Client: The target is an ATP-dependent RNA helicase from Pentapetalae.

Target sequence: MDSTDSLNPNRALTDTRFSDLKPPLSRPVLDALTQAGFHHCTPVQATTIPLLCGYKDVAVDAATGSGKTLAFVVPLVEILRRSSSPPKPLQVMGIIISPTRELSSQIYSVAQPFIATLSNFKSVLLVGGVDVKADLKRIEEEGANLLIGTPGRLFDIMERLDILDFRNLEVTDPIS

Starting nanobody, numbered sequentially: EVQLVESGGGLVQAGGSLRLSCVASGITALSKRMAWYRQPPGNERDWVATILGVFTYYADSVKGRFTVSRDNAKNTLYLQMNSLEPEDTATYYCWDIKNKIWGQGTLVTVSS

Computed backbone of the complex, before any changes:
């Protein structure tokens, strides 16, 4: 859980609450934040969350440590919520790419309460170290709408599974 | 209707360099989601590099030697390959991830 981001020695909480951000976060995300014990933003969260919510990108490069996970998970979930209907089981709607299996696993765990606010949304953790065939079978049986993992396993799976649909995986120009 | 055509392959000595091109037609702009894969003789296709918007990712075996880039004005994806090794011998394919379109491939042979 990324709750320590706001309490680390080098991170002071601001007076800005997540509920005070503009444009407003959705009620399900605010409820998930409250349930997880997050009420006030760190400086990076207060700056970054509104900025990223203004983009359409659903491909996240998570090169930084776990201390900034909420800063990109919250806006990613809000971007994914903009879809007017639940995705089909094999429609990939977003990806989070991180350099290590350990960081990918942490991101996956922190993201679950927020991903759960999306209707019929399946996230899958894809990291090396296990037989790729197990990942293929799980995706074929259960679906995958958000892929979280390391580059090699992610791009290997994306090539191997012809049945995955990437047409909704938006990567747009940065606004600035 | 999107078509991808790779070029720039050939025979090169170990330690040499080669730049591959992948030209997209049937679209007004090169997809922001492109990748390079390669198939060594007698083996499965391996991931080489991916470009997603401004972010680039590389297989461990090519990091520091290969650079993916694109020229949007020419609808072209590039793969700059430096310090080539015999193990880099393969047919190289570009892939449009969104449209699931593969090029025909271009053969790279690295001799010792």
């Amino acid at each position: 859980m990324d709750s320590t981001d706001s309490l680390n020695p080098n991170r002071a909480l601001t007076d800005t609450r997540f509920s005070d951000l503009k444009p407003p976060l959705s009620r399900p995300v605010l409820d998930a934040l409250t349930q997880a014990g997050f009420h006030h933003c760190t400086p990076v969260q207060a700056t970054t969350i509104p900025l990223l919510c203004g983009y359409k990108d659903v491909a996240v490069d998570a090169a930084t440590g776990s201390g900034k996970t909420l800063a990109f998970v919250v806006p990613l979930v809000e971007i994914l919520r903009r879809s007017s209907s639940p995705p089909k089981p094999l429609q990939v709607m977003g990806i989070i790419i991180s350099p290590t299996r350990e960081l990918s696993s942490q991101i996956y765990s922190v993201a679950q309460p927020f991903i759960a606010t999306l209707s019929n949304f399946k996230s899958v953790l894809l990291v090396g170290g296990v037989d790729v065939k197990a990942d293929l079978k799980r995706i074929e049986e259960e679906g995958a709408n958000l892929l979280i993992g390391t580059p090699g396993r992610l791009f290997d799976i994306m090539e191997r599974l012809d049945i995955l649909d990437f047409r909704n995986l938006e990567v747009t120009d940065p606004i600035s | 209707e999107v078509q991808l055509v790779e070029s720039g392959g050939g025979l090169v000595q170990a330690g040499g360099s080669l730049r591959l091109s992948c030209v997209a037609s049937g679209i007004t702009a090169l997809s922001k989601r492109m990748a390079w894969y390669r198939q060594p003789p007698g083996n499965e296709r391996d991931w080489v590099a991916t470009i997603l918007g401004v972010f680039t990712y590389y297989a461990d075996s090519v990091k520091g030697r290969f650079t993916v880039s694109r020229d949007n004005a020419k609808n072209t994806l590039y793969l700059q390959m430096n310090s080539l090794e015999p193990e880099d011998t393969a047919t190289y394919y570009c892939w449009d991830i969104k449209n699931k379109i593969w090029g025909q491939g271009t053969l790279v042979t690295v001799s010792s």

The structures and binding changes are computed predictions for each variant, not measurements.

What happens with binder mutations Leu52 to Met and Phe55 to Asn?

Consultant: Predicted binding is stronger, and this design becomes the template. In CDR2, Met52 contacts target Ile95 where leucine touched Phe155. Asn55 stays against target Asp61 and adds a hydrogen bond. An amide plausibly suits that carboxylate better than a nonpolar ring, though either mutation could be responsible.

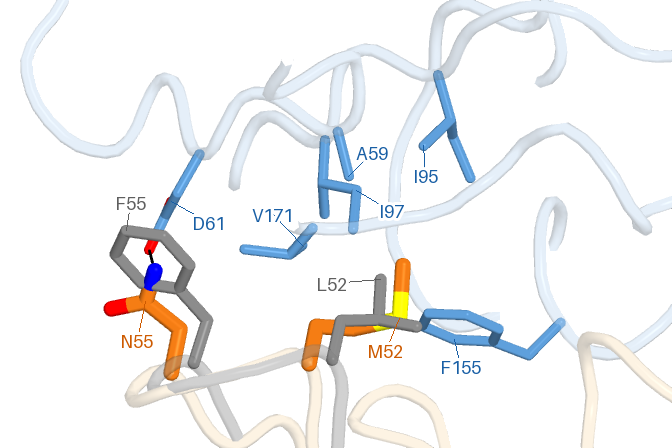
Leu52 to Met and Phe55 to Asn near target Asp61, Ile95 and Phe155, with old side chains gray, new ones orange and target residues blue. Throughout, dashed lines are the polar contacts of just the one model drawn; the text counts only contacts that most of the models share.

Client: What about Tyr57 to Ile with Ile97 to Leu?

Consultant: The design greatly underperforms in silico, with no reliable placement. In the template, CDR2's Tyr57 hydrogen-bonds to target Asp61 and rests against target Ile97, Pro151 and Phe155. The binder's own Ile97, in CDR3, touches target Phe166. Isoleucine at 57 offers neither ring nor hydroxyl, a likely cost.

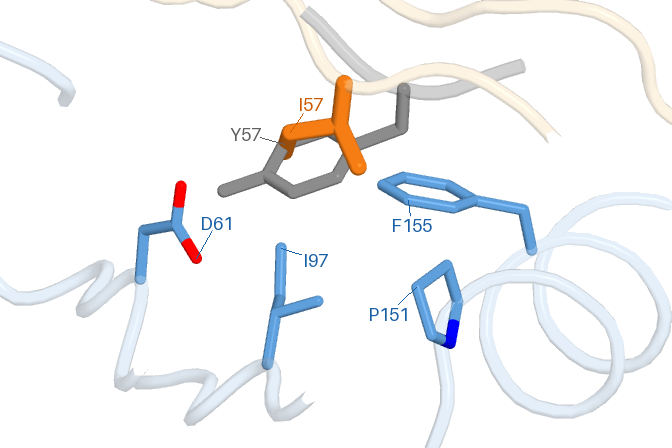
Tyr57 to Ile beside target Asp61, Ile97, Pro151 and Phe155.

Client: And Ile97 to Asn with Lys100 to Arg?

Consultant: Predicted binding is much weaker, and the new contacts are uncertain. Both original CDR3 residues touch target Phe166, and Lys100 hydrogen-bonds to the backbone of target Asp162 and Leu164. Asparagine may be too polar here, or arginine may fit that backbone poorly.

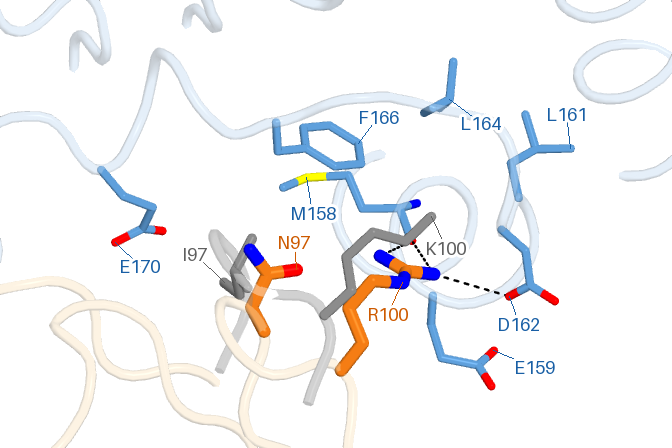
Ile97 to Asn and Lys100 to Arg near target Asp162, Leu164 and Phe166.

Client: Asn55 to Tyr and Tyr57 to Lys?

Consultant: This is a far poorer predicted binder, without a dependable pose. Both residues that hydrogen-bond to target Asp61 are replaced. Lysine could in principle pair with aspartate, but probably cannot reproduce tyrosine's broad packing.

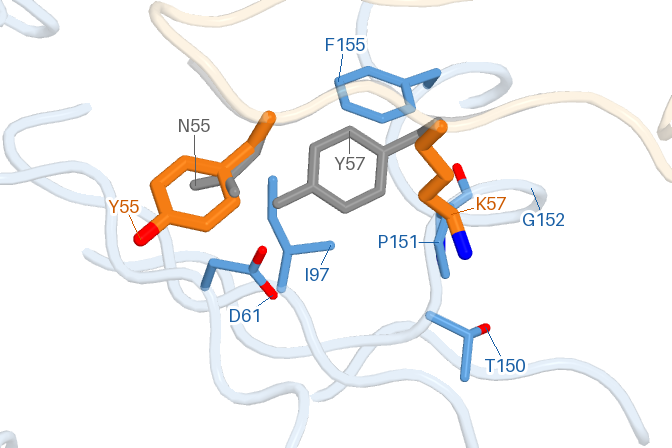
Asn55 to Tyr and Tyr57 to Lys, laid onto the template's pose near target Asp61, Pro151 and Phe155.

Client: Lys32 to His and Ile97 to Val?

Consultant: The modelled interaction gets much weaker, leaving the binder's position unclear. In the template, CDR1's Lys32 lies against target Val171, and binder Ile97 against target Phe166. Both replacements are shorter, so lost reach may matter.

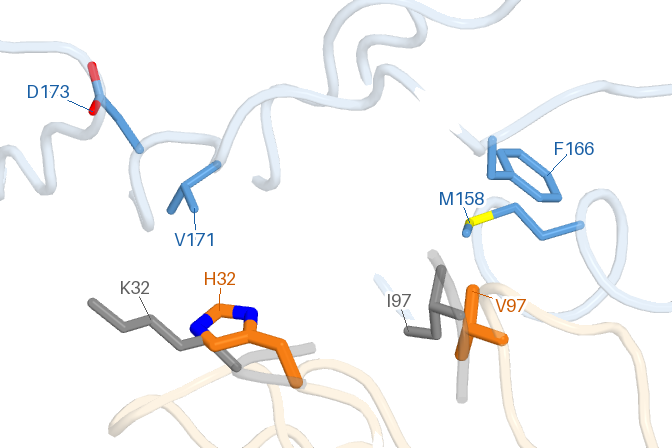
Lys32 to His and Ile97 to Val near target Phe166, Val171 and Asp173.

Client: Tyr57 to Met and Ile97 to Ala?

Consultant: The pair is predicted to impair binding severely, and no trustworthy arrangement emerges. Methionine cannot donate tyrosine's hydrogen bond to target Asp61, and alanine presumably offers target Phe166 little surface.

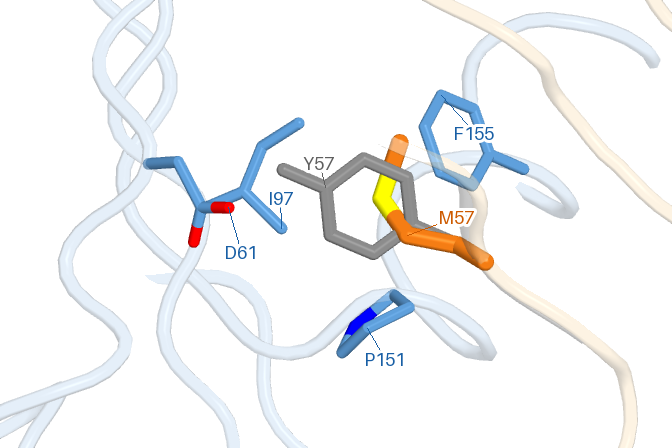
Tyr57 to Met, laid onto the template's pose beside target Asp61, Ile97, Pro151 and Phe155.

Client: How do Leu30 to Arg and Arg33 to Ile fare?

Consultant: The design outperforms the template in silico and replaces it. In CDR1, position 30 has no lasting target contact before or after. Ile33 gives up arginine's salt bridge to target Asp57 and its backbone hydrogen bonds, but stays against target Leu169 and Val171, which may prefer a hydrophobic neighbor. Binder Met52 also gains contact with target Ala59, and binder Ile97 with target Phe155.

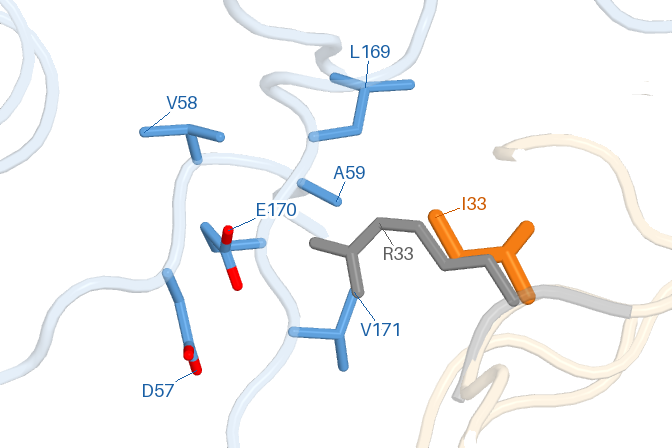
Arg33 to Ile near target Asp57, Leu169 and Val171.

Client: Tyr57 to Glu and Lys98 to Gly?

Consultant: Predicted binding is far weaker, with no credible pose. Glutamate would bring a negative charge near target Asp61, inviting repulsion. Glycine removes the CDR3 side chain that touches target Arg167 and forms a salt bridge with Glu170.

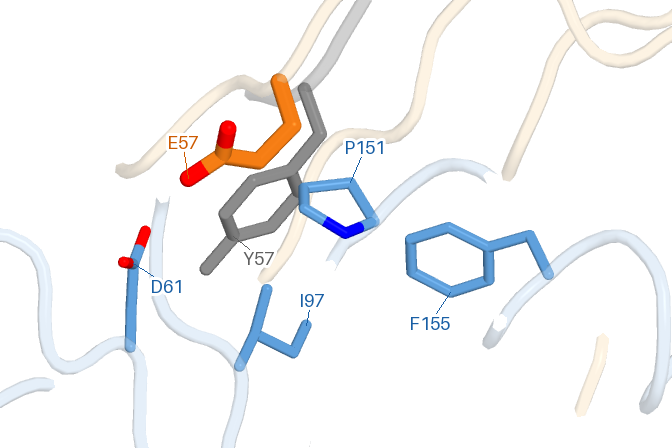
Tyr57 to Glu beside target Asp61, Ile97, Pro151 and Phe155.

Client: Thr50 to Leu and Ile97 to Val?

Consultant: The modelled interaction gets weaker. In CDR2, Leu50 touches target Phe155 as threonine did, but binder Tyr57 loses that contact, perhaps through crowding. Val97 keeps target Phe155 but no longer reaches Phe166.

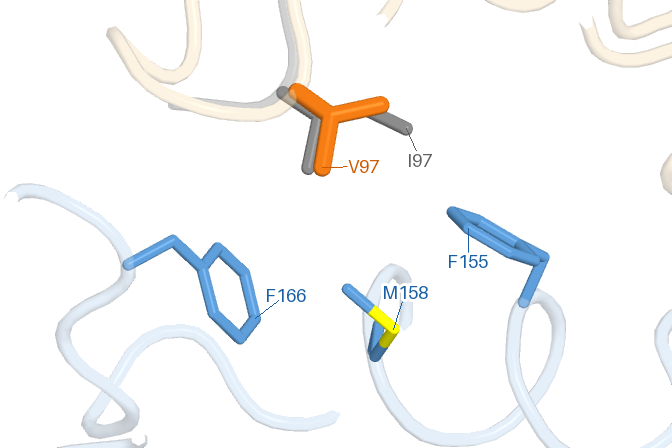
Ile97 to Val near target Phe155, Met158 and Phe166.

Client: Tyr57 to His and Ile97 to Gly?

Consultant: This design underperforms by a wide margin in silico. His57 preserves the packing against target Ile97, Pro151 and Phe155 but loses Asp61, while Gly97 leaves target Phe155 and only grazes Phe166. Binder Lys98 also loses its salt bridge. New backbone hydrogen bonds elsewhere apparently cannot compensate.

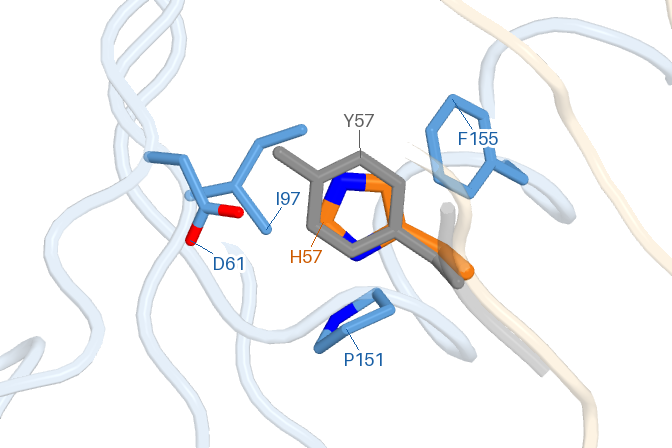
Tyr57 to His beside target Asp61, Ile97, Pro151 and Phe155.

Client: What of Ile33 to Thr with Thr50 to Ile?

Consultant: They give a much poorer predicted binder. The smaller, more polar Thr33 loses target Leu169 and scarcely reaches Val171. Ile50 still meets target Phe155, but binder Ile97 parts from both Phe155 and Phe166. Thinner hydrophobic packing is a likely cause.

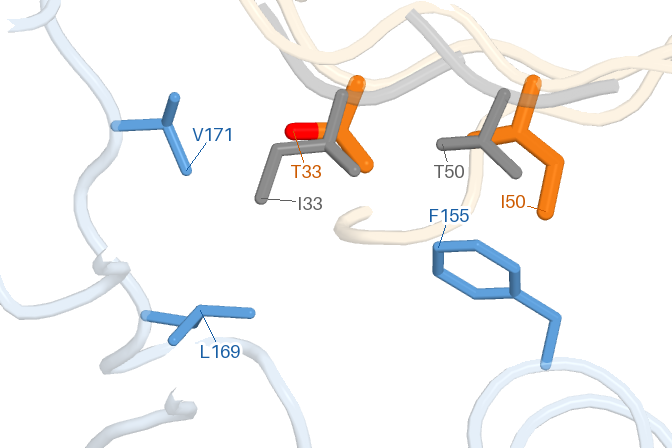
Ile33 to Thr and Thr50 to Ile near target Phe155, Leu169 and Val171.

Client: Met52 to Gln and Trp95 to Asp?

Consultant: The modelled interaction gets far weaker, and the binder shifts. Gln52 hydrogen-bonds to the backbone of target Ala59 but loses target Ile95 and Ile97. In CDR3, Trp95 lay against target Met158 and Glu159, whereas Asp95 finds no stable partner. A small acid seems ill suited to that partly nonpolar, partly acidic helix.

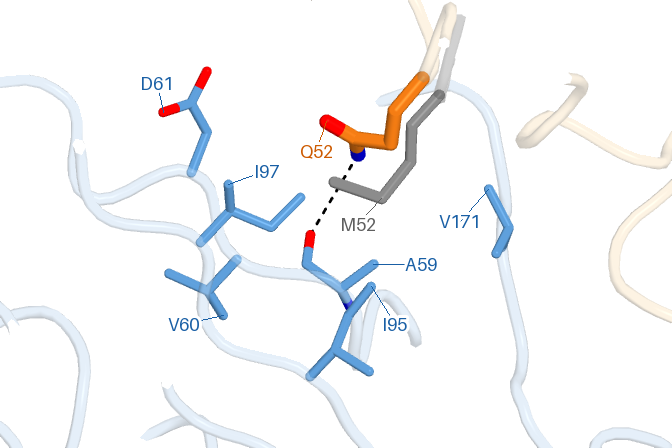
Met52 to Gln near target Ala59, Ile95 and Ile97.

Client: Met52 to His and Lys98 to Trp?

Consultant: These are predicted to impair binding greatly. His52 trades target Ile95 and Ile97 for hydrogen bonds to Asp57 and Asp61. Trp98 gives up the salt bridge to target Glu170 and covers Phe166, Leu169 and Val171. Binder Ile33 loses those last two, suggesting that the bulky ring displaces it.

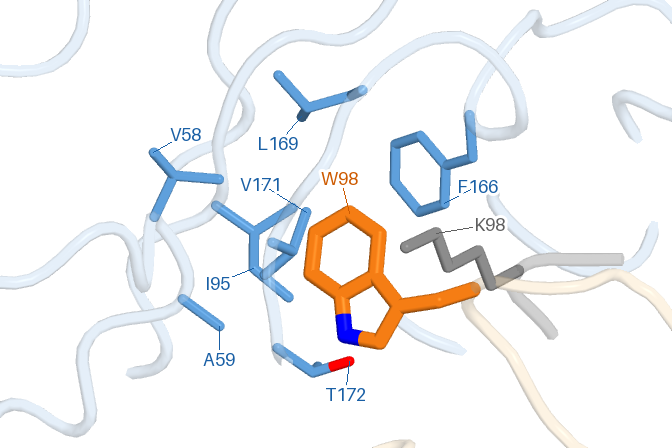
Lys98 to Trp near target Phe166, Leu169 and Val171.

Client: Gly53 to Arg and Trp95 to Thr?

Consultant: Predicted binding is much weaker. Where glycine hardly met the target, Arg53 in CDR2 reaches target Thr172 and forms a salt bridge with Asp173. However, Thr95 loses target Met158 and Glu159, and binder Lys98 loses its bridge to target Glu170. Those losses probably outweigh the gain.

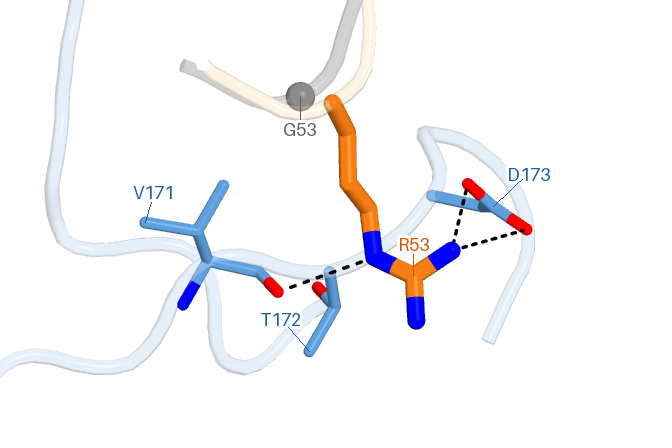
Gly53 to Arg near target Val171, Thr172 and Asp173.

Client: Tyr57 to Gly and Ile97 to Met?

Consultant: In silico, the design underperforms badly and cannot be placed with confidence. Glycine removes the entire side chain spanning target Asp61 and the nearby hydrophobic patch. That could mask whether methionine suits target Phe155 and Phe166.

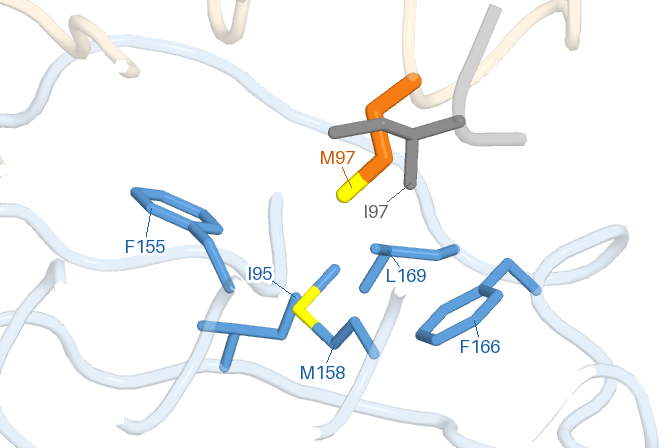
Ile97 to Met near target Phe155, Met158 and Phe166.

Client: Ile33 to Leu and Lys98 to Arg?

Consultant: This is a better predicted binder, and it becomes the template. Leu33 keeps target Leu169 and Val171. Arg98 retains the salt bridge to target Glu170 and adds hydrogen bonds to the backbone of Arg167 and Leu169, plausibly because its broad guanidinium can serve several acceptors. Binder Trp95 also gains target Phe166. Neither mutation's share is isolated.

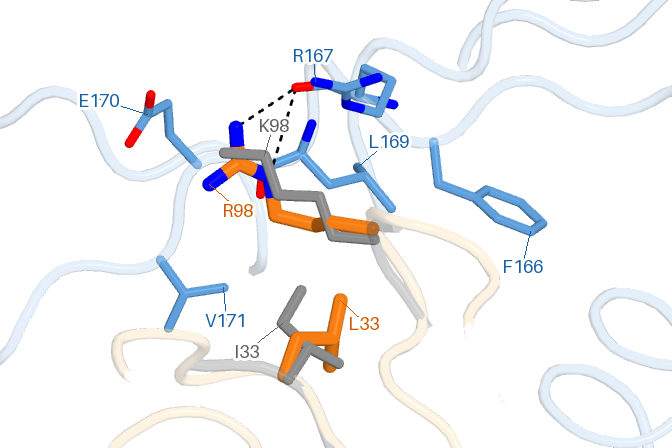
Ile33 to Leu and Lys98 to Arg near target Arg167, Leu169, Glu170 and Val171.

Client: Leu33 to Lys and Asn99 to Arg?

Consultant: The modelled interaction gets much weaker. Lys33 adds a hydrogen bond to the backbone of target Leu169, but puts a charge beside nonpolar side chains. In CDR3, Arg99 loses asparagine's hydrogen bond to target Arg167, possibly because like charges repel.

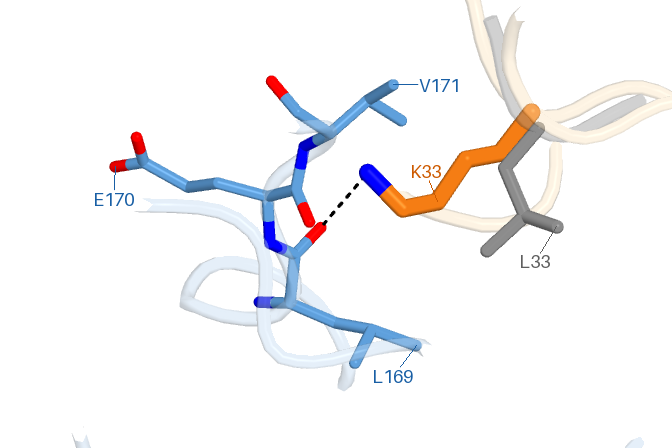
Leu33 to Lys near target Leu169, Glu170 and Val171.

Client: Ile97 to Val and Arg98 to Leu?

Consultant: Predicted binding is weaker. Val97 holds target Phe166 but loses Phe155. Leu98 lies against target Phe166 and Leu169, which seemingly does not make up for arginine's salt bridge and hydrogen bonds.

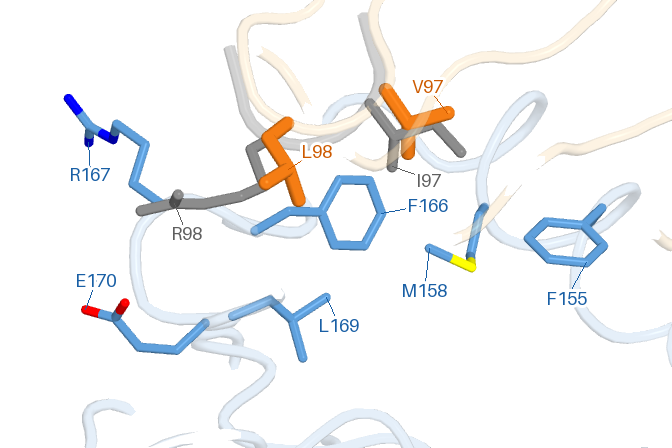
Ile97 to Val and Arg98 to Leu near target Phe155, Phe166, Leu169 and Glu170.

Client: Which design is best overall?

Consultant: The template carrying Leu30 to Arg, Arg33 to Leu, Leu52 to Met, Phe55 to Asn and Lys98 to Arg. Its predicted binding is far stronger than the starting design's, and its interface is modelled with confidence.

Final sequence: EVQLVESGGGLVQAGGSLRLSCVASGITARSKLMAWYRQPPGNERDWVATIMGVNTYYADSVKGRFTVSRDNAKNTLYLQMNSLEPEDTATYYCWDIRNKIWGQGTLVTVSS

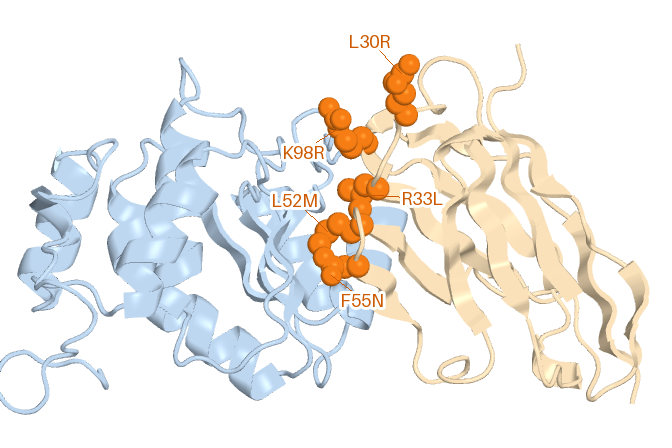
The final complex, with the target pale blue, the binder pale orange and side chains that differ from the start as orange spheres.

Client: So what does this target want from a binder?

Consultant: The predictions favor hydrophobic packing around target Phe155 and Phe166, edged with polar contacts. Because mutations come in pairs, individual preferences are inferences.

On the binder, they favor Tyr57 for its ring and its hydrogen bond to target Asp61, Trp95 against the target helix, and Ile97 spanning both phenylalanines. Around these, they favor leucine or isoleucine at 33, flexible Met52 with polar Asn55, a small Thr50, and Arg98 facing target Glu170. Binder Lys32, Asn99 and Lys100 supply further polar contacts, while the unvaried framework residues Tyr37, Glu44, Arg45, Trp47 and Trp102 meet the helix.

Predicted binding is weaker in every design that replaces binder Tyr57, Trp95 or Ile97. The predictions also disfavor designs with threonine or lysine at 33, extra bulk at 50 or no positive charge at 98, even when new contacts appear elsewhere.